# Redesigning a minibinder for a fungal alpha/beta-hydrolase

The target is an alpha/beta-hydrolase from a fungus of uncertain classification (Fungi incertae sedis). Its sequence may represent one domain of the protein.

Target sequence: MTSIILLPGNGCENPQEAIWYSWVMEKLKKHVTGETILRQFPDYELCKESIWLPFLKQEIGVDENFILIGHSTGAIAALRYAEKYKVKGIVLVSAYHTDLGDEWEAKSEYFSKEWHWDSIRNNSDWIIQFGSPDDSLVPIAEQRYVHEQVDSEYYELEERGHFVDDNDFPELVEKVTEKLI

The site consists mostly of loops, which offer exposed backbone, acidic side chains and some hydrophobic surface. A 63-residue minibinder meets it with its first helix, the following loop region and part of its second helix.

Starting design: MLNLSPEDVIKLYRNYLRRAQNNPKKKGQKRIVKVPFKGRVIEVDEEEYEYLKKLYEKIMAEQ

The two are predicted to dock like this:
């Protein structure tokens, strides 16, 4: 029984009314027998690791039958979760691995310790990643570095910026659906 | 938006990108994103966004 949860970017109070999130989750719902979870997260301004990882593990009950779809900070939370726990799959959108020299990102706690990329690779059956060279928040070098470390199935899309301008995401649905067949 | 320091441009622009996910583009409507800045919430329209983007890119290119 496969379930899916979407992890939004920081600053997203209401993911159900946000950009492409609901569109993706509605399209994917017909391909899984478990839950498709799209809801508000605690601490959505900072997304602190010490709040988000226990929330995913204990309150949501994420386990090895879950696919985590993470956007921006949500991608980083998915990576840190998979560093510790087995999951079925991970989708990364606008992923990064440093605090970007940004005080807000530094306060999130995700970047205060080294990365164990081998653990992430070993704890997820597959990793799909989307990035864009024109992302002005997350330099393309950050996105390519994450790809290289986790050996993701990586799709570098042109002119998608920080992935905040579109209300659908057909490429994401297509690639995840391929894993579910 | 007048007299923004480079630090203020960086903070405002990055906050815009974080908040843009909350304000999806709607058919026939100009996008306005509500952005927290210096203890207030300001509204940034498409013209102000494009101006901030140009300033941000210039600052980042100089680093």
């Amino acid at each position: 029984m496969t379930s899916i949860i979407l992890l939004p970017g920081n600053g997203c109070e209401n993911p159900q009314e946000a950009i492409w999130y609901s569109w993706v989750m509605e399209k994917l719902k017909k391909h899984v027998t478990g839950e498709t979870i799209l809801r508000q997260f605690p601490d959505y301004e900072l997304c602190k690791e010490s709040i988000w990882l226990p929330f995913l593990k204990q309150e949501i009950g994420v386990d090895e039958n879950f696919i985590l779809i993470g956007h921006s900070t949500g991608a980083i939370a998915a990576l840190r979760y998979a560093e510790k726990y087995k999951v079925k799959g991970i989708v990364l959108v606008s992923a990064y691995h440093t605090d970007l020299g940004d005080e807000w990102e530094a306060k999130s706690e995700y970047f205060s310790k080294e990365w164990h990329w081998d653990s992430i690779r070993n704890n997820s059956d597959w990793i799909i990643q989307f990035g864009s060279p024109d992302d002005s928040l997350v330099p393309i070098a950050e996105q390519r570095y994450v790809h290289e470390q986790v050996d993701s199935e990586y799709y570098e899309l042109e002119e998608r910026g920080h992935f905040v301008d579109d209300n659908d995401f057909p490429e994401l649905v297509e690639k995840v659906t391929e894993k579910l067949i | 938006m007048l007299n923004l320091s480079p630090e203020d441009v960086i903070k405002l622009y990055r906050n815009y990108l974080r908040r843009a996910q909350n304000n999806p583009k709607k058919k026939g409507q100009k996008r306005i994103v509500k952005v927290p800045f210096k203890g207030r919430v300001i509204e940034v329209d498409e013209e102000e966004y494009e101006y901030l983007k140009k300033l941000y890119e210039k600052i980042m290119a100089e680093q």

Along the binder's first helix, Tyr13 and Leu17 lie against target Ser136 and Leu137, Arg14 and Arg18 face an acidic patch around target Asp102, and Gln21 and Asn22 meet the target loop spanning Gly9 to Glu13. Every structure and outcome here is computed, and nothing has been measured in a binding experiment.

## Trial 1: R18M and P24A

What happens when binder Arg18 becomes methionine and loop residue Pro24 becomes alanine?

Prediction: The variant ranks far lower than the starting design. Arg18 forms salt bridges with target Asp102 and Glu105, while Pro24 rests against target Ala18 and Ile19. The variant cannot be placed reliably. Losing the positive charge is a plausible cause, though the changes are not tested separately.

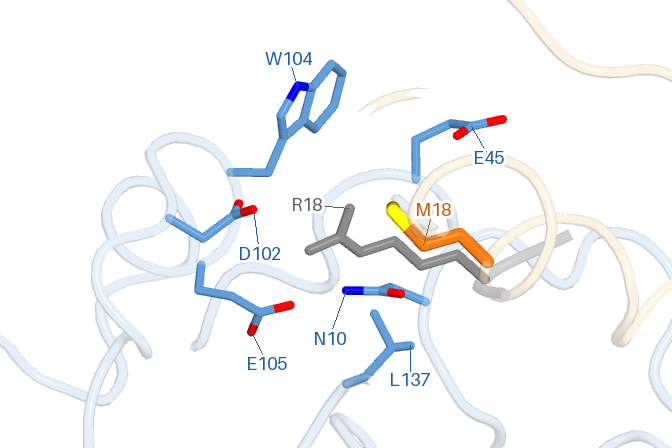
R18M, with the old side chain in gray, the new one in orange and target residues, including Asp102, Trp104 and Glu105, in blue. The close-ups each come from a single predicted structure, whose polar contacts are dashed; some don't hold up in repeat predictions, and the text doesn't count them.

## Trial 2: L17F and R18A

How does the first helix fare with phenylalanine at 17 and alanine at 18?

Prediction: This design is expected to be a much weaker binder. Phe17 keeps leucine's contact with target Leu137 and also reaches His162 and Val164. Ala18, however, only grazes the target loop around Gly11, giving up the salt bridges and the contact with target Trp104. That loss may outweigh anything the ring adds.

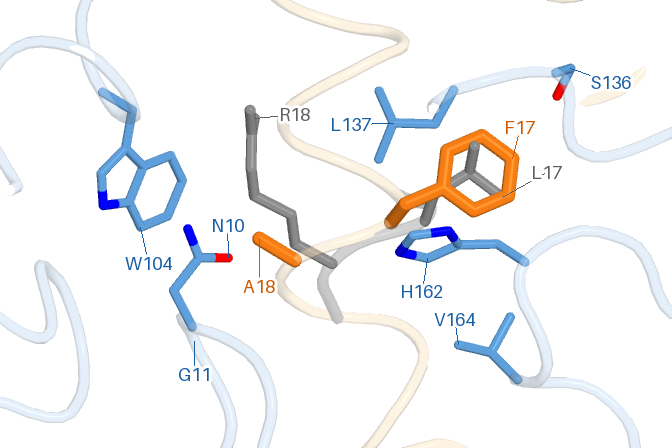
L17F and R18A beside target Asn10, Trp104, Leu137, His162 and Val164.

## Trial 3: Q21E

What does glutamate do in place of Gln21, near the end of the binder's first helix?

Prediction: The modelled interface deteriorates sharply. Gln21 hydrogen-bonds to target Tyr21 and to the backbone of target Gly9 and Asn10. Glutamate has a similar shape, but its charged side chain cannot donate hydrogen bonds and may be unwelcome at an acidic site. No dependable pose emerges to confirm this.

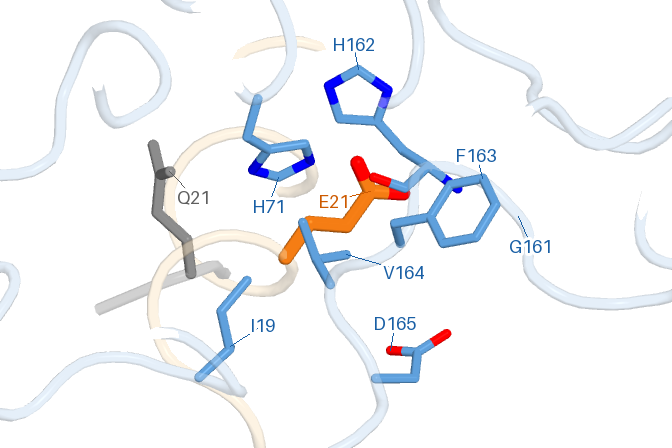
Q21E laid onto the earlier design's pose, near target Ile19, His71, His162 and Asp165.

## Trial 4: R18K and K25D

What follows from lysine at binder position 18 and aspartate at loop position 25?

Prediction: The pair is predicted to bind far more weakly, and its placement is uncertain. Lysine keeps Arg18's charge but lacks its broad, flat hydrogen-bonding group. Lys25 lies against target Asp165, where aspartate could be repelled. Either change could be responsible.

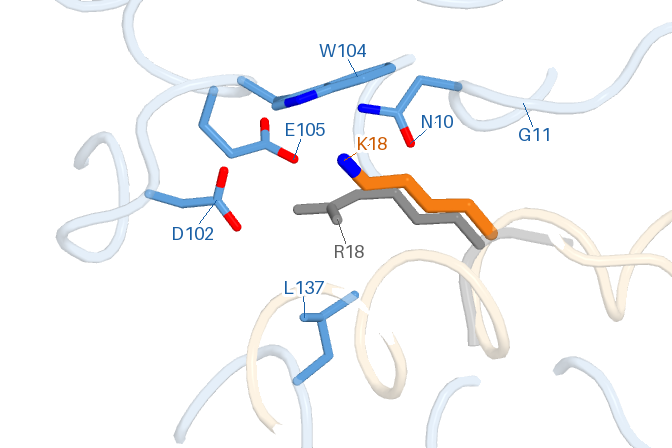
R18K with target Asn10, Asp102, Trp104 and Glu105.

## Trial 5: Y13R and N22S

How does the first helix respond to arginine at 13 and serine at 22?

Prediction: The result is a much poorer predicted binder. Tyr13 hydrogen-bonds to target Ser136, and Asn22 to the backbone of target Gly11 and Glu13. Serine may be too short to do the same, but the new complex is too uncertain to read contacts from.

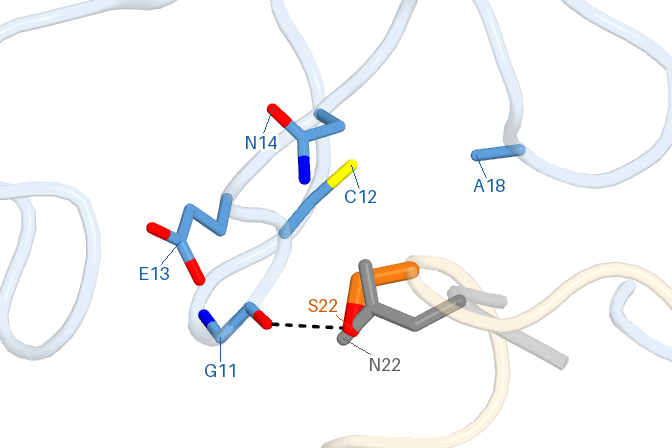
N22S beside target Gly11, Cys12, Glu13 and Asn14.

## Trial 6: A20R and Q21H

What if neighboring helix residues Ala20 and Gln21 become arginine and histidine?

Prediction: The variant ranks lower, so the starting sequence remains the working design. Arg20 keeps alanine's contact with target Val164 and adds a salt bridge to Asp165. His21 hydrogen-bonds to the backbone of target Cys12 but loses glutamine's bonds to target Gly9, Asn10 and Tyr21. The new interactions apparently fail to make up for the old.

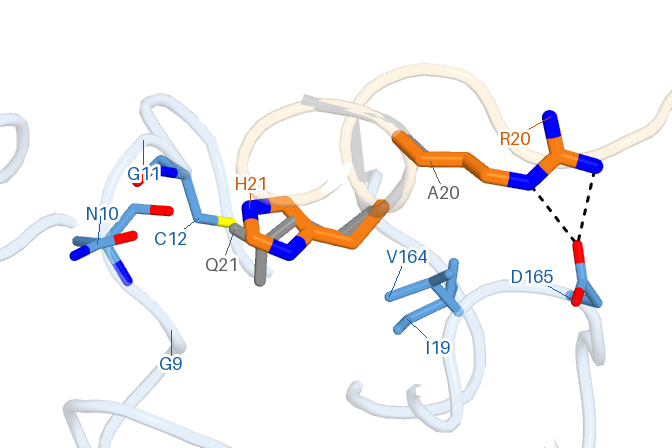
A20R and Q21H with target Gly9, Asn10, Cys12, Val164 and Asp165.

## Trial 7: K25P and Y49R

What comes of proline at loop position 25 and arginine at 49, in the second helix?

Prediction: The modelled interface improves, and both changes enter the working design. Tyr49 has no consistent target contact, whereas Arg49 forms a salt bridge with target Asp165. Pro25 preserves lysine's contact with that aspartate and its backbone hydrogen bond to target Asn167.

The new charge pair, a stiffer loop or both could explain the gain. It comes despite losses elsewhere, including binder Tyr13's hydrogen bond to target Ser136.

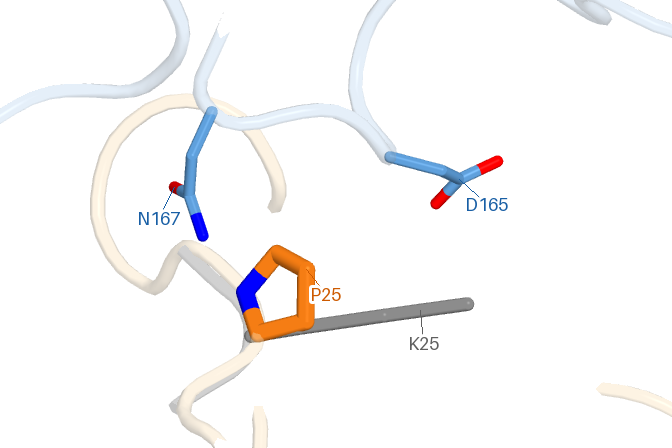
K25P next to target Asp165 and Asn167.

## Trial 8: N22I and P25T

How does the new working design take isoleucine at 22 and threonine at 25?

Prediction: Binding is expected to be far weaker, and no trustworthy pose results. Isoleucine's hydrocarbon side chain cannot reproduce Asn22's hydrogen bond to the backbone of target Gly11. Threonine also removes proline's backbone constraint beside target Asn167. Both may contribute.

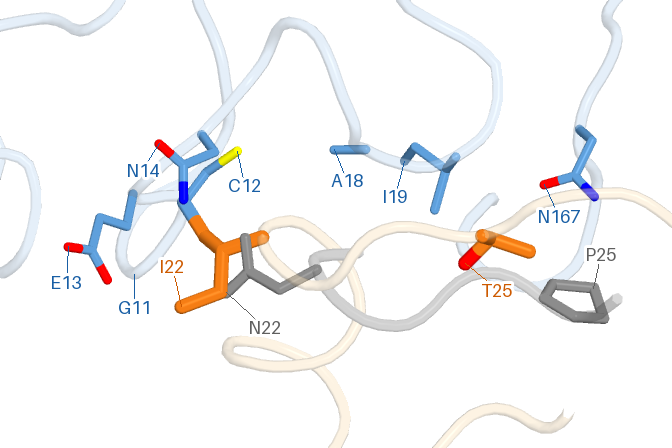
N22I and P25T with target Gly11, Glu13, Ile19 and Asn167.

## Trial 9: R18F and Q21Y

What do aromatic rings do at binder positions 18 and 21?

Prediction: This variant ranks far below the working design. Its position on the target is unresolved, so any explanation rests on chemistry. Phenylalanine cannot form Arg18's salt bridges, and tyrosine may be too bulky for the space Gln21 occupies beside target Gly9 and Ile19.

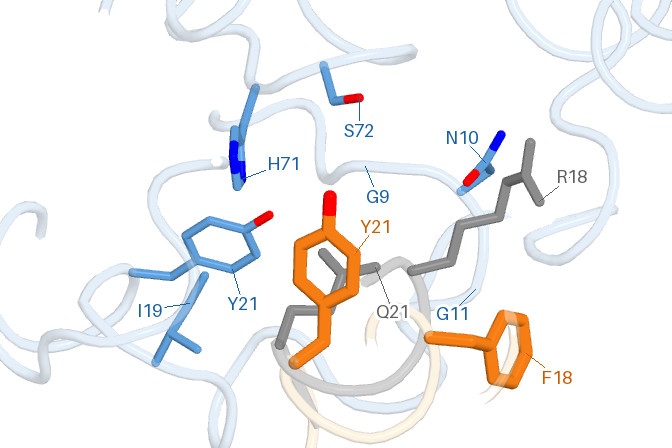
R18F and Q21Y near target Gly9, Asn10, Ile19, Tyr21 and His71.

## Trial 10: R19F

What happens when phenylalanine replaces Arg19 in the first helix?

Prediction: The design is predicted to bind more tightly, and R19F is carried forward. Arg19's salt bridge with target Glu45 disappears, and Phe19 settles against target Gly11. Glycine leaves its backbone exposed, which may suit a flat ring. Salt bridges also carry a cost in shedding water, so this one may have been worth little.

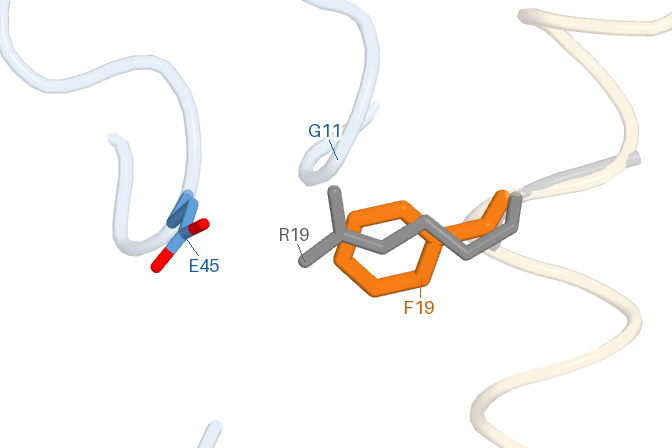
R19F with target Gly11 and Glu45.

## Trial 11: R18L

What is the effect of leucine at binder position 18, with nothing else changed?

Prediction: Leucine makes a far poorer predicted binder. It touches target Asn10 and Gly11 but loses Trp104 and the salt bridges to Asp102 and Glu105. Binder Gln21 and Asn22 also lose hydrogen bonds to the target backbone. This isolates the value of Arg18, which may help seat the whole helix.

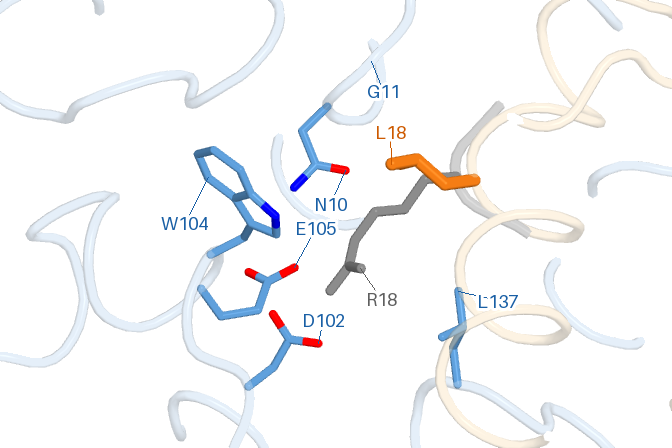
R18L among target Asn10, Gly11, Asp102, Trp104 and Glu105.

## Trial 12: Y13V

How does valine compare with tyrosine at helix position 13?

Prediction: Valine ranks lower. In the working design, Tyr13 leans on target Ser136 without hydrogen-bonding to it, while Val13 makes no lasting target contact. Its shorter reach is a likely reason, and valine's branched shape is also less suited to a helix.

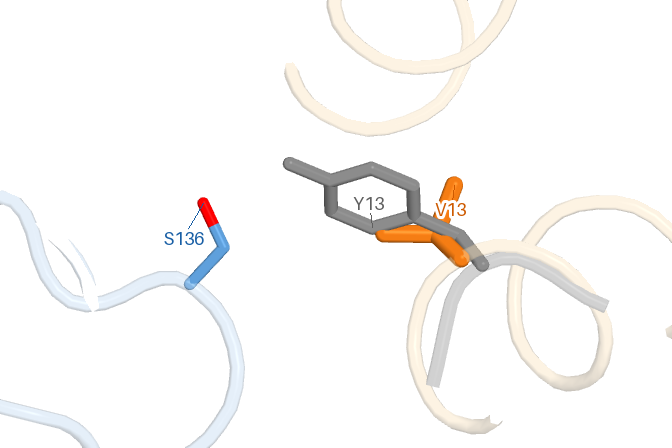
Y13V beside target Ser136.

## Trial 13: F19L and E57K

What if binder Phe19 becomes leucine and Glu57, in the second helix, becomes lysine?

Prediction: The design is expected to be a weaker binder. Leu19 still meets target Gly11, and Lys57 loses only a glancing contact with target Ser136. Binder Arg18 also slips away from target Asn10. These small shifts do not clearly explain the result.

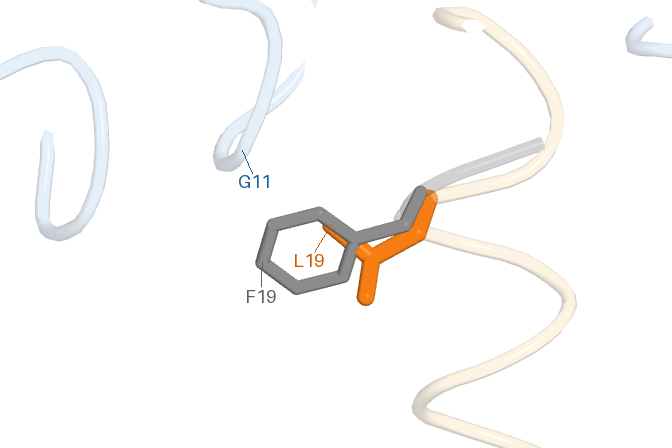
F19L next to target Gly11.

## Trial 14: F19T and R31K

What do threonine at helix position 19 and lysine at loop position 31 bring?

Prediction: The modelled interface deteriorates greatly. Lys31 retains arginine's salt bridge to target Asp165 and its hydrogen bond to the Val164 backbone. Thr19 loses contact with target Gly11, and binder Leu17, Gln21 and Pro24 shed interactions too, although new hydrogen bonds form to target Ser136. The contacts point toward position 19 without ruling out R31K.

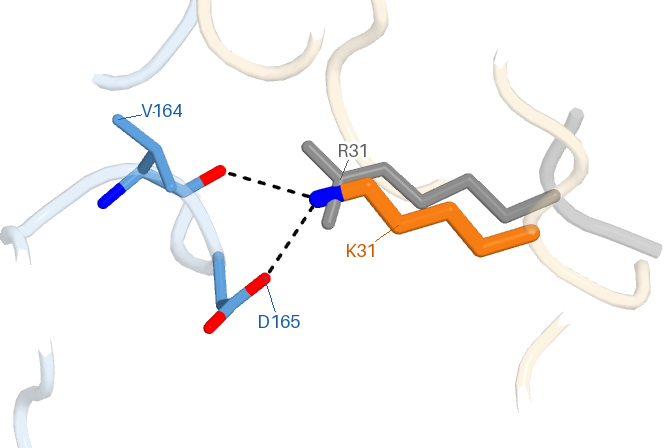
R31K with target Val164 and Asp165.

## Trial 15: Y13L and P25Q

How does the binder fare with leucine at 13 and glutamine at 25?

Prediction: It is predicted to bind more weakly. Leu13 only brushes target Ser136, which fits the idea that reach matters there. Gln25 keeps the backbone hydrogen bond to target Asn167 but lacks proline's close fit against Asp165 and Asn167. Either loss could matter.

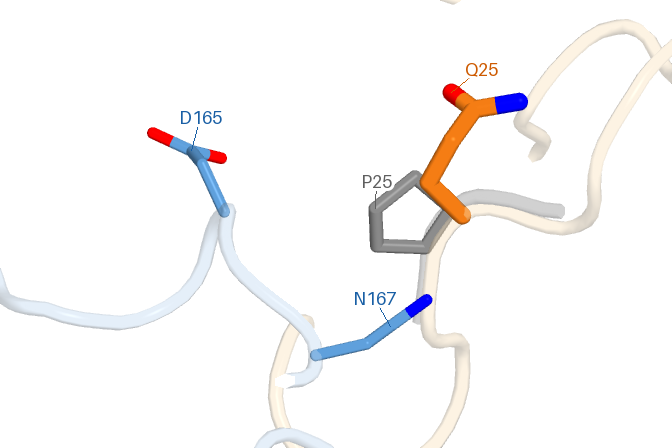
P25Q beside target Asp165 and Asn167.

## Trial 16: Q21T and P24A

What happens when binder Gln21 becomes threonine and Pro24 becomes alanine?

Prediction: The variant ranks about the same, and the working design stays as it is. Thr21 loses the hydrogen bonds to target Gly9, Asn10 and Tyr21, but still touches Cys12 and Ile19 and keeps the backbone bond to Ile19. Ala24 retains target Ile19 while losing Ala18. New contacts, from binder Phe19 to target Glu45 and binder Asn22 to target Cys12, may compensate.

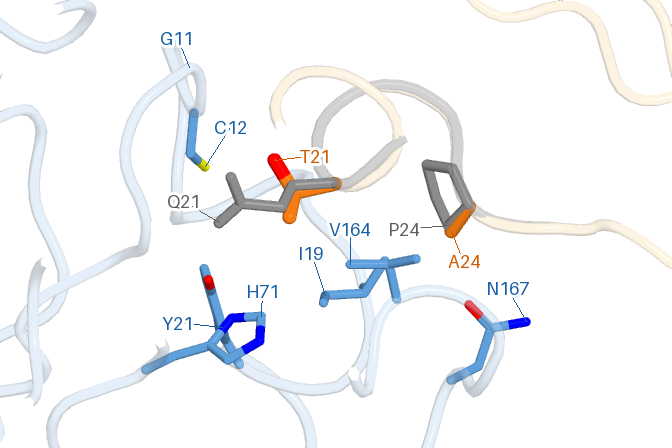
Q21T and P24A with target Cys12, Ile19, Tyr21 and His71.

## Trial 17: R14K and L17Q

What results from lysine at 14 and glutamine at 17 in the first helix?

Prediction: A much weaker binder is expected. Lys14 touches target Leu137 but lacks arginine's salt bridge to Asp102. Gln17 also meets target Leu137, while losing leucine's contacts with Ser136 and His162. The missing charge pair and a polar group on a partly hydrophobic surface are both plausible causes.

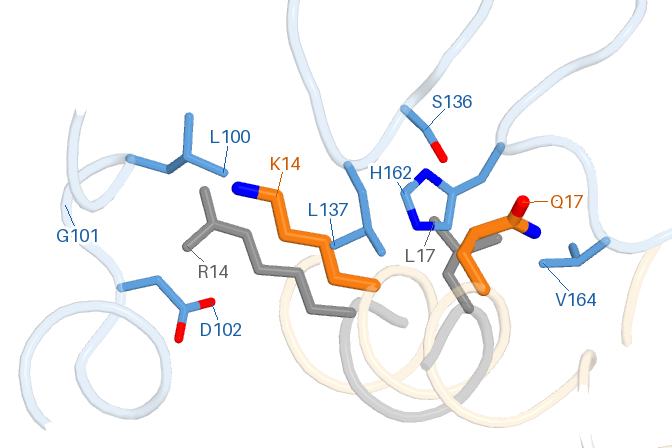
R14K and L17Q near target Asp102, Ser136, Leu137 and His162.

## The final design: R19F, K25P and Y49R

The best design combines the changes from trials 7 and 10. It ranks far higher than the start, and its interface is modelled with confidence.

Final sequence: MLNLSPEDVIKLYRNYLRFAQNNPPKKGQKRIVKVPFKGRVIEVDEEEREYLKKLYEKIMAEQ

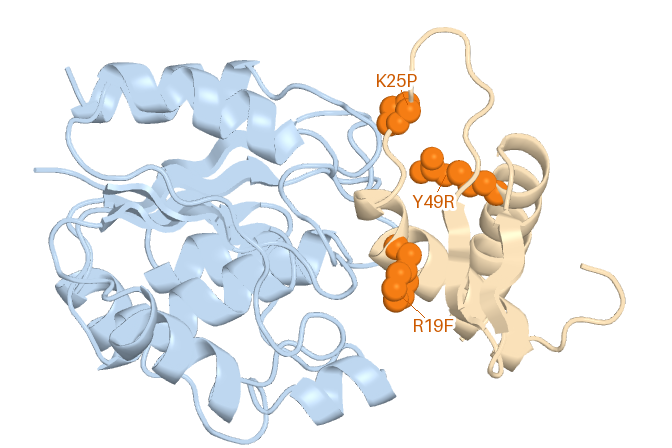
The final complex, with the target in pale blue, the binder in pale orange and the R19F, K25P and Y49R side chains as orange spheres.

## What this target wants from a binder

The predictions favor a helix that presents arginine at 18 to target Asp102 and Glu105, phenylalanine at 19 to target Gly11, and tyrosine at 13 to target Ser136. Single changes support each choice, and every variant lacking Arg18 ranks far lower.

At binder position 21, they favor a neutral polar side chain of modest size. Glutamine makes the fuller hydrogen-bond network, but threonine is comparable when paired with P24A.

Paired changes give more tentative support to Arg14 facing target Asp102, hydrophobic Leu17 against target Leu137, and Asn22 bonding to the target backbone. The same holds around target Asp165, where the favored binder has proline at 25 and positive side chains at 31 and 49.

The predictions argue against removing the charge at 18, shortening 13, or placing an acid, and probably a ring, at 21. They also favor judging each salt bridge in its setting, since the modelled interface improves when the one at binder position 19 gives way to an aromatic contact.